Designing an antibody Fv against a putative TonB box-like protein

This site poses a problem of mixed chemistry. Acidic and basic side chains lie close together around a polar loop, and a binder must pay for the water it displaces while finding suitable partners for both kinds of charge.

The target, a putative TonB box-like protein or one domain of it: MFYRHYKGNDYYVLGVVKQGVNPEKAKGYLSATHTETGHVQPVFLYENGFHANIDDSLILYIDTQGNYWLRPEEMFFEYVEVDGQSVRRFTPFNPRTMGGN

The starting Fv, with heavy (HC) and light (LC) variable domains: VH: EVQLVESGPALVKPTQTLTLTCSFSGFSLNTSKVRLSWIRQPPGKALEWLALIFRYKGSDYITYSSSLKTRLTISKDTSKSQVVLTMTNMDPVDTATYYCARTYSEDSDDRGRLDLWGRGTLVTVSS VL: QPVLTQPPSASGTPGQRVTISCSGSSSNLGKWDASWYQQVPGTAPKLLIYGNNKRPSGVPDRFSGSKSATSASLAISGLQSEDEADYYCAARASSDGAYIVFGGGTKLTVL

Backbone model:
């Protein structure tokens, strides 16, 4: 699902990362950077989702440069004050209707 | 008022340890939206980032310039609203204006922006 | 030996447009936003551009920024004599993004 950050950058959300890792269920992994701490950690790919050794609910997303990110779910969906206005930090969009003519 | 003020000695002898204090007001370091950095600038030369400290979920996170890591220590002073930088084994090439600077951002990918700078304090290292 | 590469100098006449380039790598500008600082001699640096292309309150709109891949650019349109200063690009660096790297600075002369 595509999202636009309030600064105008575009991202693709891959999903919510679930707590707990079973190595026998993992089909692969990717490395993602935690937005708040800067730590790079593995996110394991399961048949039906994403799992990691985490203690918070995290949104996994990718930027246009190919970097993977983990952001606290609460923070991803919150509203922020920008120039005296309350706006979404990330707003969903459809690139075919907003970017296409 | 949001302010940053650097303080410390104007003159240091070679091999001595430099201690700089950044006194801040009008904001708190208890949020990951705020980071505090030290930067230096030798006379007529470029800016060089030295160190940074921030807090996230009850833990402090600290990073140093890789080239100076063994000489630098950054800490928060328990007398509150101060950040302290120490730099060991000072040398004449370390003569510079030393700045503390703040990052405030709602977004992690521009938390390298230094939106508030102190006036700086010149430190001269000579005999 | 700054991590980000800028031209050491630039010049223009009043009213002209000047650009200052900043070249980095995948580990800094390829992952993290660019920022730009103006430093008038004898003063502390001042934030001019953040988030690649955003201006803080009080910065005139004749200052603009852009980023493409691992390079950033600062543009100054309608050049004025008070724009004579040193200009630095900066970005976070990879690993945990806690590093901040600066360009070597560009001295802008207004003729």
């Amino acid at each position: 699902m595509f999202y636009r950050h309030y600064k105008g950058n575009d991202y693709y959300v891959l999903g919510v990362v679930k707590q707990g890792v079973n190595p026998e269920k993992a089909k692969g992994y990717l490395s993602a950077t935690h937005t708040e701490t800067g730590h790079v950690q593995p996110v394991f790919l399961y048949e039906n989702g994403f799992h990691a050794n985490i203690d918070d609910s995290l949104i996994l997303y990718i930027d246009t440069q190919g970097n993977y990110w983990l952001r606290p779910e609460e923070m991803f969906f919150e509203y922020v004050e920008v120039d005296g206005q309350s706006v979404r930090r990330f707003t969903p969009f459809n690139p075919r209707t907003m970017g296409g003519n | 008022e949001v302010q940053l003020v650097e303080s410390g000695p104007a003159l240091v002898k070679p091999t001595q340890t430099l201690t700089l204090t950044c006194s801040f007001s009008g904001f708190s370091l208890n949020t990951s939206k705020v980071r505090l950095s030290w930067i230096r600038q030798p006379p007529g030369k470029a800016l060089e980032w030295l160190a940074l400290i921030f807090r996230y979920k009850g833990s402090d996170y600290i990073t140093y310039s890789s080239s100076l890591k063994t000489r630098l220590t950054i800490s928060k002073d328990t007398s509150k609203s101060q950040v302290v930088l120490t730099m060991t084994n000072m040398d004449p090439v370390d003569t510079a204006t030393y700045y503390c600077a703040r990052t405030y951002s709602e977004d992690s990918d521009d938390r390298g922006r230094l939106d508030l700078w102190g006036r700086g304090t010149l430190v001269t290292v000579s005999s | 030996q700054p991590v980000l590469t800028q031209p050491p100098s630039a010049s223009g006449t009043p009213g002209q447009r000047v650009t200052i380039s900043c070249s980095g790598s995948s580990s800094n500008l390829g992952k993290w936003d660019a920022s730009w600082y103006q430093q008038v001699p004898g003063t502390a640096p001042k934030l001019l551009i953040y988030g690649n292309n955003k201006r803080p309150s009080g910065v005139p709109d004749r200052f603009s920024g852009s980023k493409s891949a691992t390079s950033a650019s600062l543009a100054i349109s309608g050049l004025q004599s008070e724009d004579e200063a040193d200009y630095y690009c900066a970005a976070r660096a990879s690993s945990d993004g806690a590093y901040i790297v600066f360009g070597g600075g560009t001295k802008l002369t207004v003729l």

Numbering runs sequentially along each chain. Binder residues carry HC or LC, and unmarked residues belong to the target. All structures and effects on binding are a model's estimates, not measurements. Each candidate is compared with the parent sequence, the best design so far.

The site centres on the loop Thr35, Glu36 and Thr37, followed by Gly38. Around it lie Trp69, the basic Lys7, Arg71 and Arg89, and the acidic Asp56 and Glu78.

1. HC Y56L replaces a tyrosine lying against His34, Glu36 and Thr37. When binding is assessed, the variant is predicted to bind far more strongly than the parent sequence. The leucine touches Glu36, which gains a salt bridge from HC Arg35 and contact with HC Phe54 but loses its hydrogen bond to HC Ser32. The smaller side chain probably lets the loop settle closer to these neighbours. This candidate becomes the parent sequence.

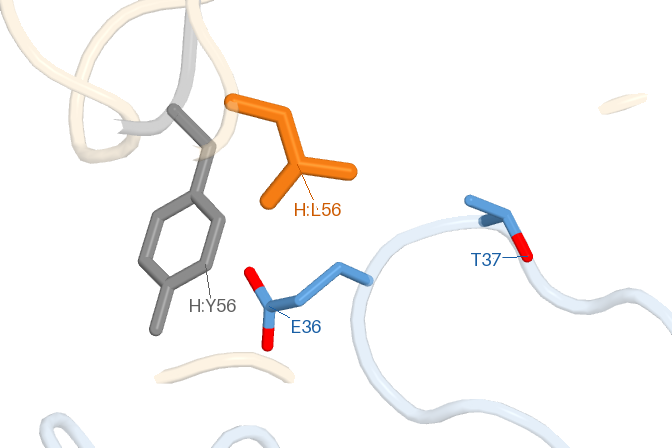
HC Y56L near Glu36 and Thr37, with the old side chain overlaid in gray, the new one in orange and target residues in blue. Each close-up shows one of several predicted models, with close polar atoms joined by dashes; the text goes by what most predictions agree on, which may be fewer bonds.

2. HC E106Y/LC S94N alters a glutamate that hydrogen-bonds through its backbone to Arg89 and a serine bonded to the Gly38 backbone. According to the prediction, the variant binds worse than the parent sequence. The tyrosine only grazes Glu81, and the asparagine rests against Gly38. Both hydrogen bonds are gone, and either loss could be responsible.

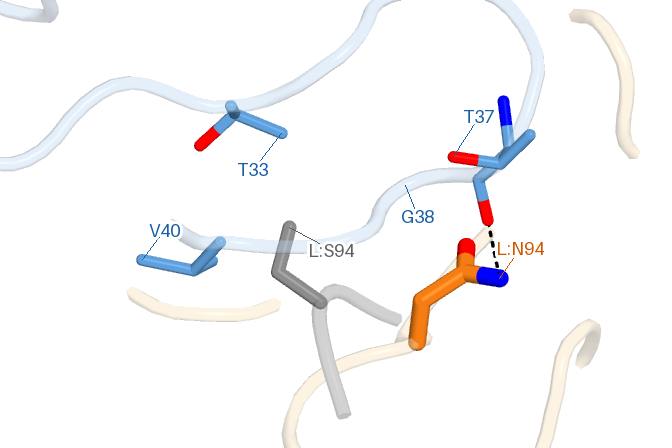
LC S94N near Thr37 and Gly38.

3. HC F54W/R111L changes a phenylalanine touching Glu36 and an arginine that pairs with Glu36 while lying near the like-charged Arg89. With these edits, the binder is expected to bind less tightly. The tryptophan still touches Glu36, but the leucine hardly reaches it. Losing the salt bridge may outweigh relief from repulsion, though the larger ring could also contribute.

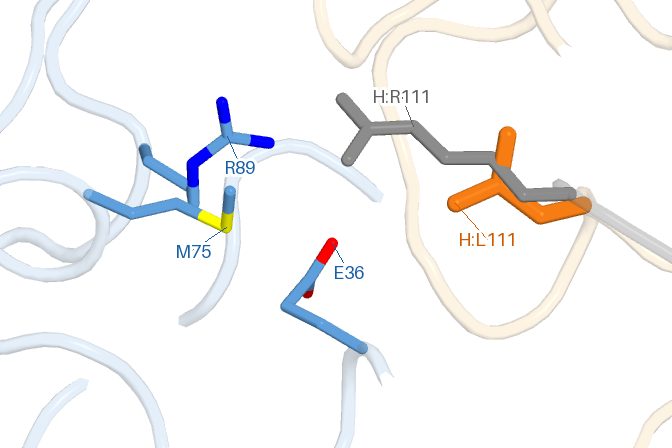
HC R111L with Glu36, Met75 and Arg89.

4. HC D107E/LC S94A edits an aspartate bonded to His5 and paired with Lys7 and Arg89, along with the serine bonded to Gly38. After these edits, the binder is predicted to bind as before. The glutamate keeps His5 and Arg89 and trades the Lys7 salt bridge for one with Arg71, while the alanine makes only glancing contacts. This basic patch seems to accept either acid. The parent sequence stays.

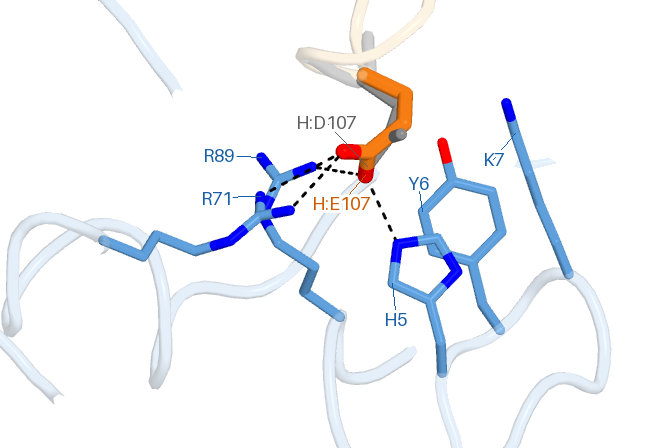
HC D107E among His5, Lys7, Arg71 and Arg89.

5. LC K31G/R92K changes a lysine that bonds to Thr33 and leans on Trp69, and an arginine bonded to the backbone of Thr35 and Glu36. For this pair, predicted binding is much lower. Glycine gives up nearly all of the lysine's contact, and LC Lys92 bonds only to Thr35. The combined losses plausibly explain the drop.

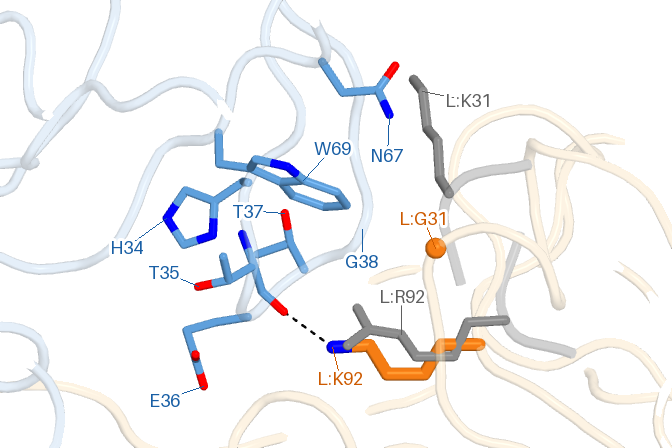
LC K31G/R92K with Thr35, Glu36 and Trp69.

6. LC R92H/D96N replaces the same arginine and an aspartate with no stable target contact. On assessment, the variant is predicted to bind less strongly than the parent sequence. The histidine touches Gly38 without either backbone bond, and the asparagine finds no partner. This small polar ring may offer too little in exchange, although the second edit also removes a charge.

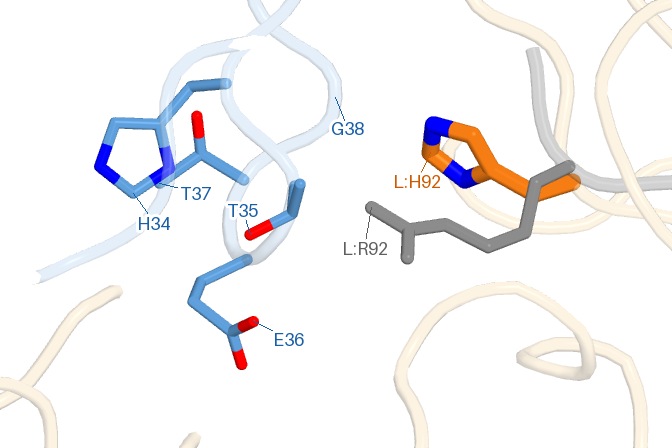
LC R92H beside the stretch from His34 to Gly38.

7. HC R35K/LC G30D alters an arginine that holds Glu36 by both side chain and backbone, and a glycine that brushes Asn67. The prediction has this variant binding worse than the parent sequence. The lysine scarcely meets Glu36, and the aspartate only skims Gln65. Charge alone may be insufficient here, since lysine lacks arginine's reach and its several hydrogen-bond donors.

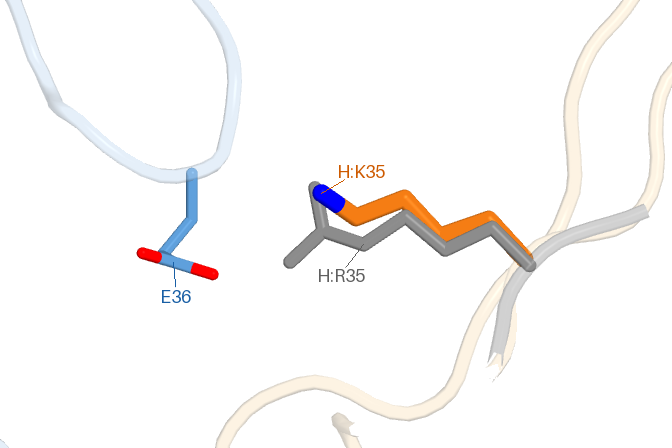
HC R35K beside Glu36.

8. HC K57S removes a lysine that forms salt bridges with Asp56 and Glu74. With this edit, the binder is expected to bind just as tightly. The serine hydrogen-bonds to Asp56. Salt bridges must repay the cost of shedding water, which may be why a short neutral donor does as well. The parent sequence keeps its lysine.

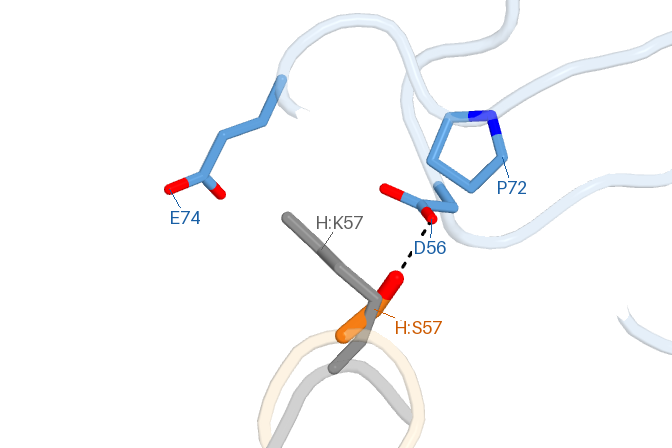
HC K57S with Asp56, Pro72 and Glu74.

9. LC R92F/Y99R changes the arginine bonded to the Thr35 and Glu36 backbone, and a tyrosine marginally touching Glu36 and Thr37. After these edits, the binder is predicted to bind tighter. The phenylalanine lies against Thr37 and Gly38, and LC Arg99 has no lasting target contact. HC Ser32 regains Glu36, and HC Lys33 pairs with Glu78. Glycine leaves the backbone open to a flat nonpolar ring, a plausible source of the gain, though neither edit is tested alone. Both pass into the new parent sequence.

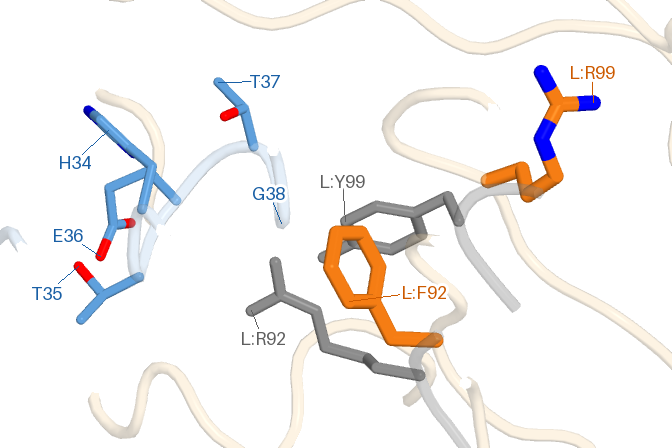
LC R92F/Y99R with Glu36, Thr37 and Gly38.

10. HC S32N replaces the serine that touches and hydrogen-bonds to Glu36. For this edit, computed binding is lower. The asparagine makes only faint contact with Glu36 and Met75, and the salt bridge between HC Lys33 and Glu78 disappears. A short hydroxyl appears to fit better than a longer amide.

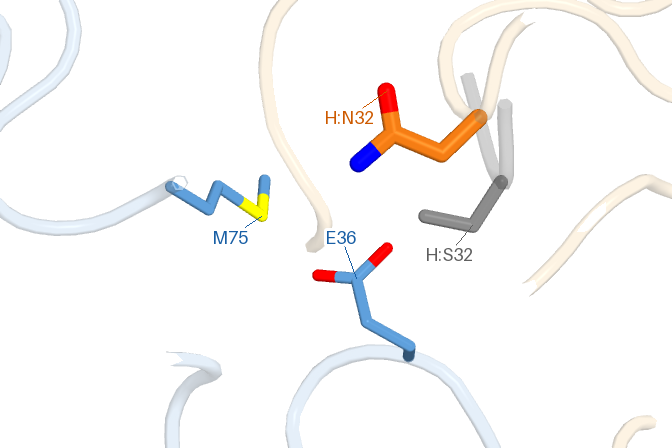
HC S32N near Glu36 and Met75.

11. HC K57E reverses the charge of the lysine now paired with Asp56. When assessed, the variant is predicted to bind far less strongly than the parent sequence. The glutamate touches Asp56 and Pro72, bringing its charge close to both Asp56 and Glu74. Repulsion is the likely cause. Together with candidate 8, this suggests that a position can do without a positive charge and still reject a negative one.

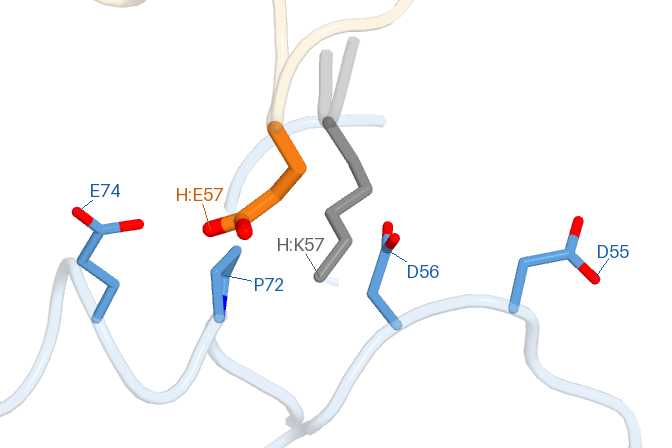
HC K57E with Asp55, Asp56, Pro72 and Glu74.

12. HC S108Y/LC F92Y edits a serine that touches Thr35 and bonds to Glu36 and Arg71, and the phenylalanine over Thr37 and Gly38. According to the prediction, the variant binds much worse than the parent sequence. HC Tyr108 meets Thr35, Trp69 and Arg71 but makes neither hydrogen bond, and LC Tyr92 loses steady contact with the target. Added bulk may disturb both sites.

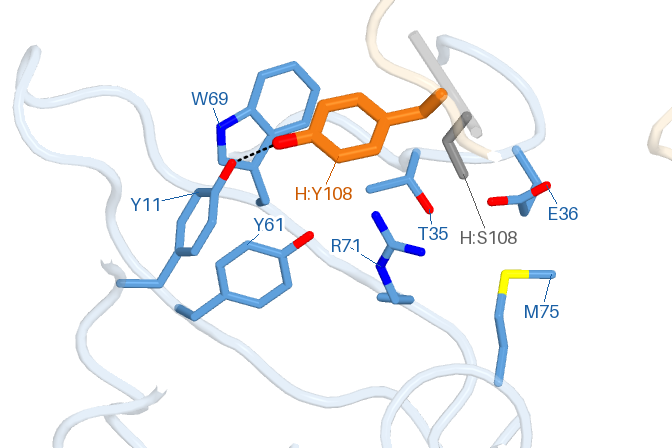
HC S108Y with Thr35, Glu36, Trp69 and Arg71.

13. LC F92A/A98G trims that phenylalanine and an alanine that touches Thr37 and shares a backbone hydrogen bond with it. With these edits, the binder is expected to bind far less tightly. LC Ala92 no longer reaches the target, and LC Gly98 retains only the backbone bond. Stripping nonpolar cover from Thr37 and Gly38 probably accounts for the loss.

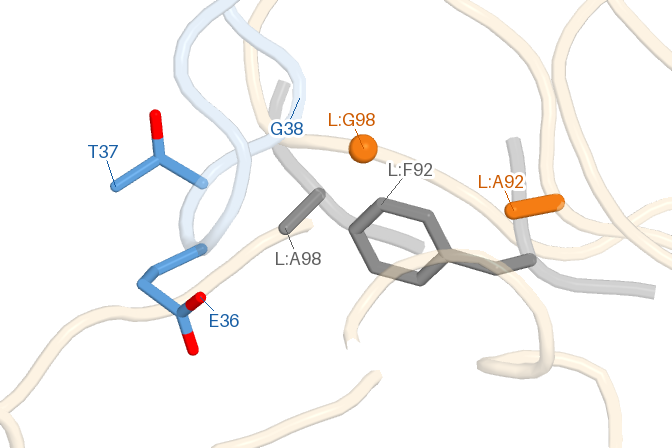
LC F92A/A98G with Glu36, Thr37 and Gly38.

14. HC S108W changes only the serine bonded to Glu36 and Arg71. After this edit, the binder is predicted to bind more loosely. The tryptophan contacts Tyr11, Thr35, Trp69 and Arg71, yet both hydrogen bonds vanish, as does the salt bridge from HC Asp107 to Lys7. As with tyrosine, broader contact apparently cannot replace a well-placed small hydroxyl.

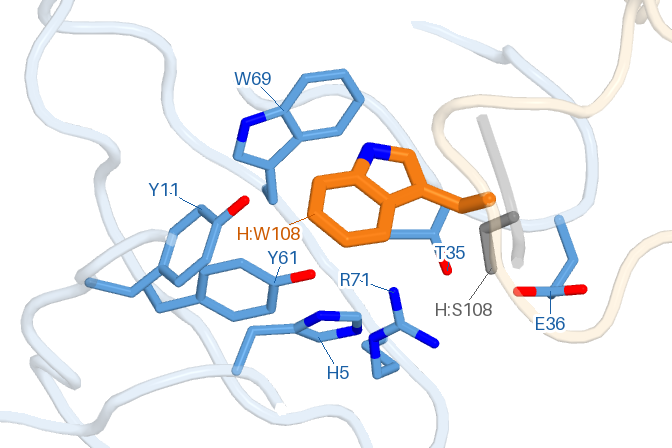
HC S108W with Tyr11, Thr35, Trp69 and Arg71.

15. HC R35Y replaces the arginine that grips the side chain and backbone of Glu36. For this edit, modelled binding is lower. The tyrosine preserves the backbone bond but cannot form the salt bridge, and HC Ser32 and HC Ser108 also release Glu36. Taken with the lysine in candidate 7, this suggests that the position needs both reach and charge.

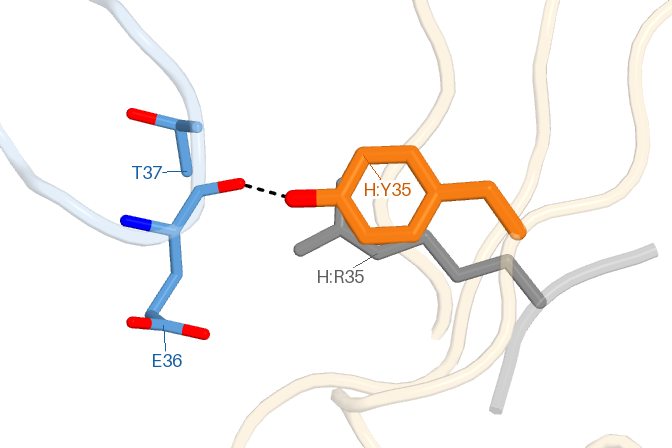
HC R35Y with Glu36 and Thr37.

16. HC Y61D/LC A98L alters a tyrosine and an alanine that both touch Thr37, the alanine also through a backbone hydrogen bond. On assessment, the variant is predicted to bind far less strongly than the parent sequence. The aspartate makes little contact, and the leucine touches Thr37 without the backbone bond. Loss of the ring, crowding by leucine, or both may unseat the loop.

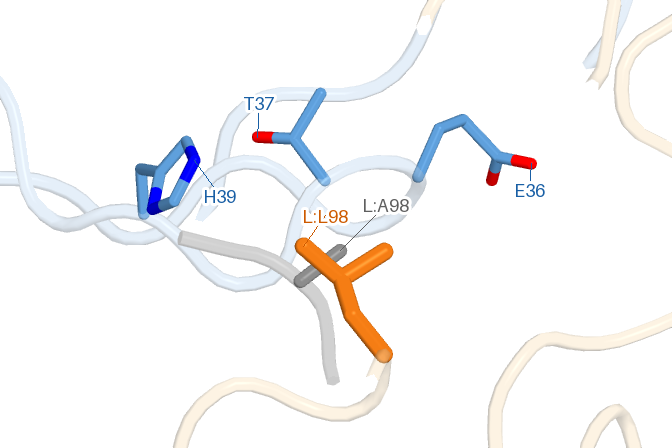
LC A98L with Glu36, Thr37 and His39.

17. HC D107S/LC S94N changes the aspartate paired with Lys7 and the serine now resting against Gly38. The prediction has this variant binding worse than the parent sequence. HC Ser107 keeps a hydrogen bond to Lys7, and the asparagine adds one to the Gly38 backbone. The lost salt bridge is a likely cost, and HC Ser32 and HC Lys33 also lose their acidic partners.

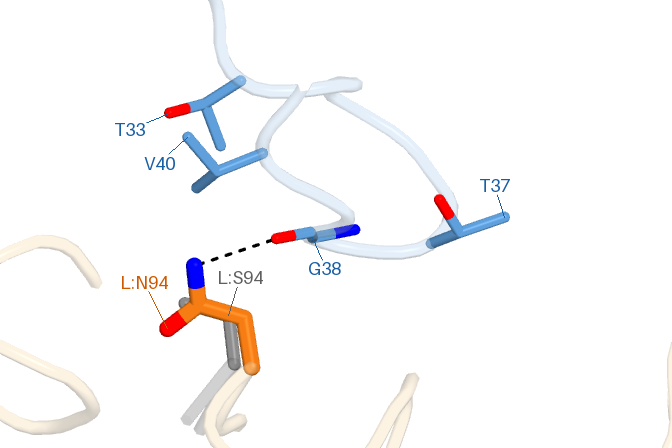
LC S94N with Thr33, Thr37, Gly38 and Val40.

18. HC K57S/LC S94N edits the lysine paired with Asp56 and the serine against Gly38. With these edits, the binder is expected to bind more tightly. HC Ser57 bonds to Asp56, while the asparagine touches Gly38 and bonds to the Thr37 backbone. LC Ala98 loses its own bond to Thr37, and HC Lys33 gains contact with Met75. Since HC K57S alone made no predicted difference, the asparagine may supply the gain, but that test used an earlier parent sequence and LC S94N is never tried alone. Both edits are kept.

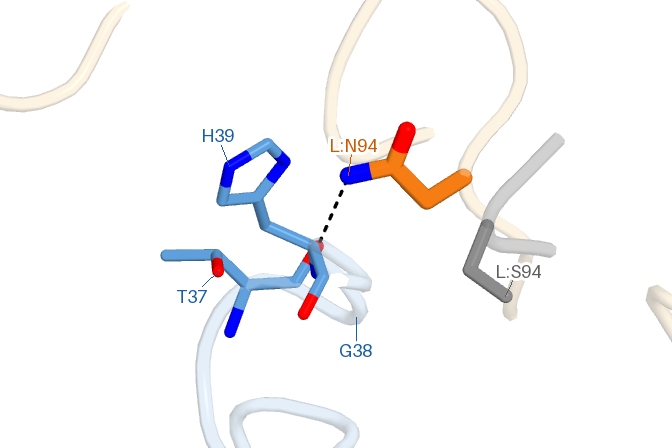
LC S94N with Thr37, Gly38 and His39.

Candidate 18 is the best design overall, carrying HC Y56L/K57S and LC R92F/S94N/Y99R. It is predicted to bind far better than the start, and its interface is modelled with confidence.

The final sequence: VH: EVQLVESGPALVKPTQTLTLTCSFSGFSLNTSKVRLSWIRQPPGKALEWLALIFRLSGSDYITYSSSLKTRLTISKDTSKSQVVLTMTNMDPVDTATYYCARTYSEDSDDRGRLDLWGRGTLVTVSS VL: QPVLTQPPSASGTPGQRVTISCSGSSSNLGKWDASWYQQVPGTAPKLLIYGNNKRPSGVPDRFSGSKSATSASLAISGLQSEDEADYYCAAFANSDGARIVFGGGTKLTVL

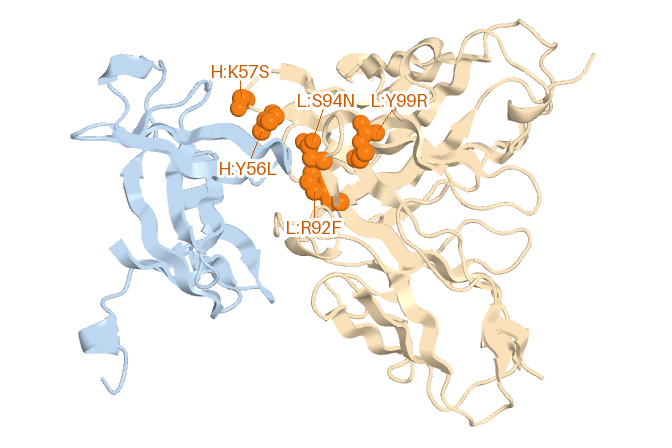
The final complex, with the target in pale blue, the binder in pale orange and side chains that differ from the start as orange spheres.

The predictions favor a binder that encloses the loop from Thr35 to Gly38. Glu36 is the main anchor, served by long cationic side chains at HC Arg35 and HC Arg111, small hydroxyls at HC Ser32 and HC Ser108, and leucine in preference to tyrosine at HC 56. Thr37 and Gly38 appear to want closely fitted cover from LC Phe92, LC Ala98 and HC Tyr61, with LC Asn94 bonding to the backbone. These assignments are less certain because they rest on paired edits.

At the edges, the predictions favor an acid at HC 107 facing the basic patch, and serine or lysine at HC 57 facing Asp56. They also support keeping HC Glu106 by Arg89 and LC Lys31 by Thr33. They disfavor negative charge beside Asp56 and Glu74, large rings at HC 108, and edits that strip Glu36 of its partners or leave Thr37 and Gly38 uncovered.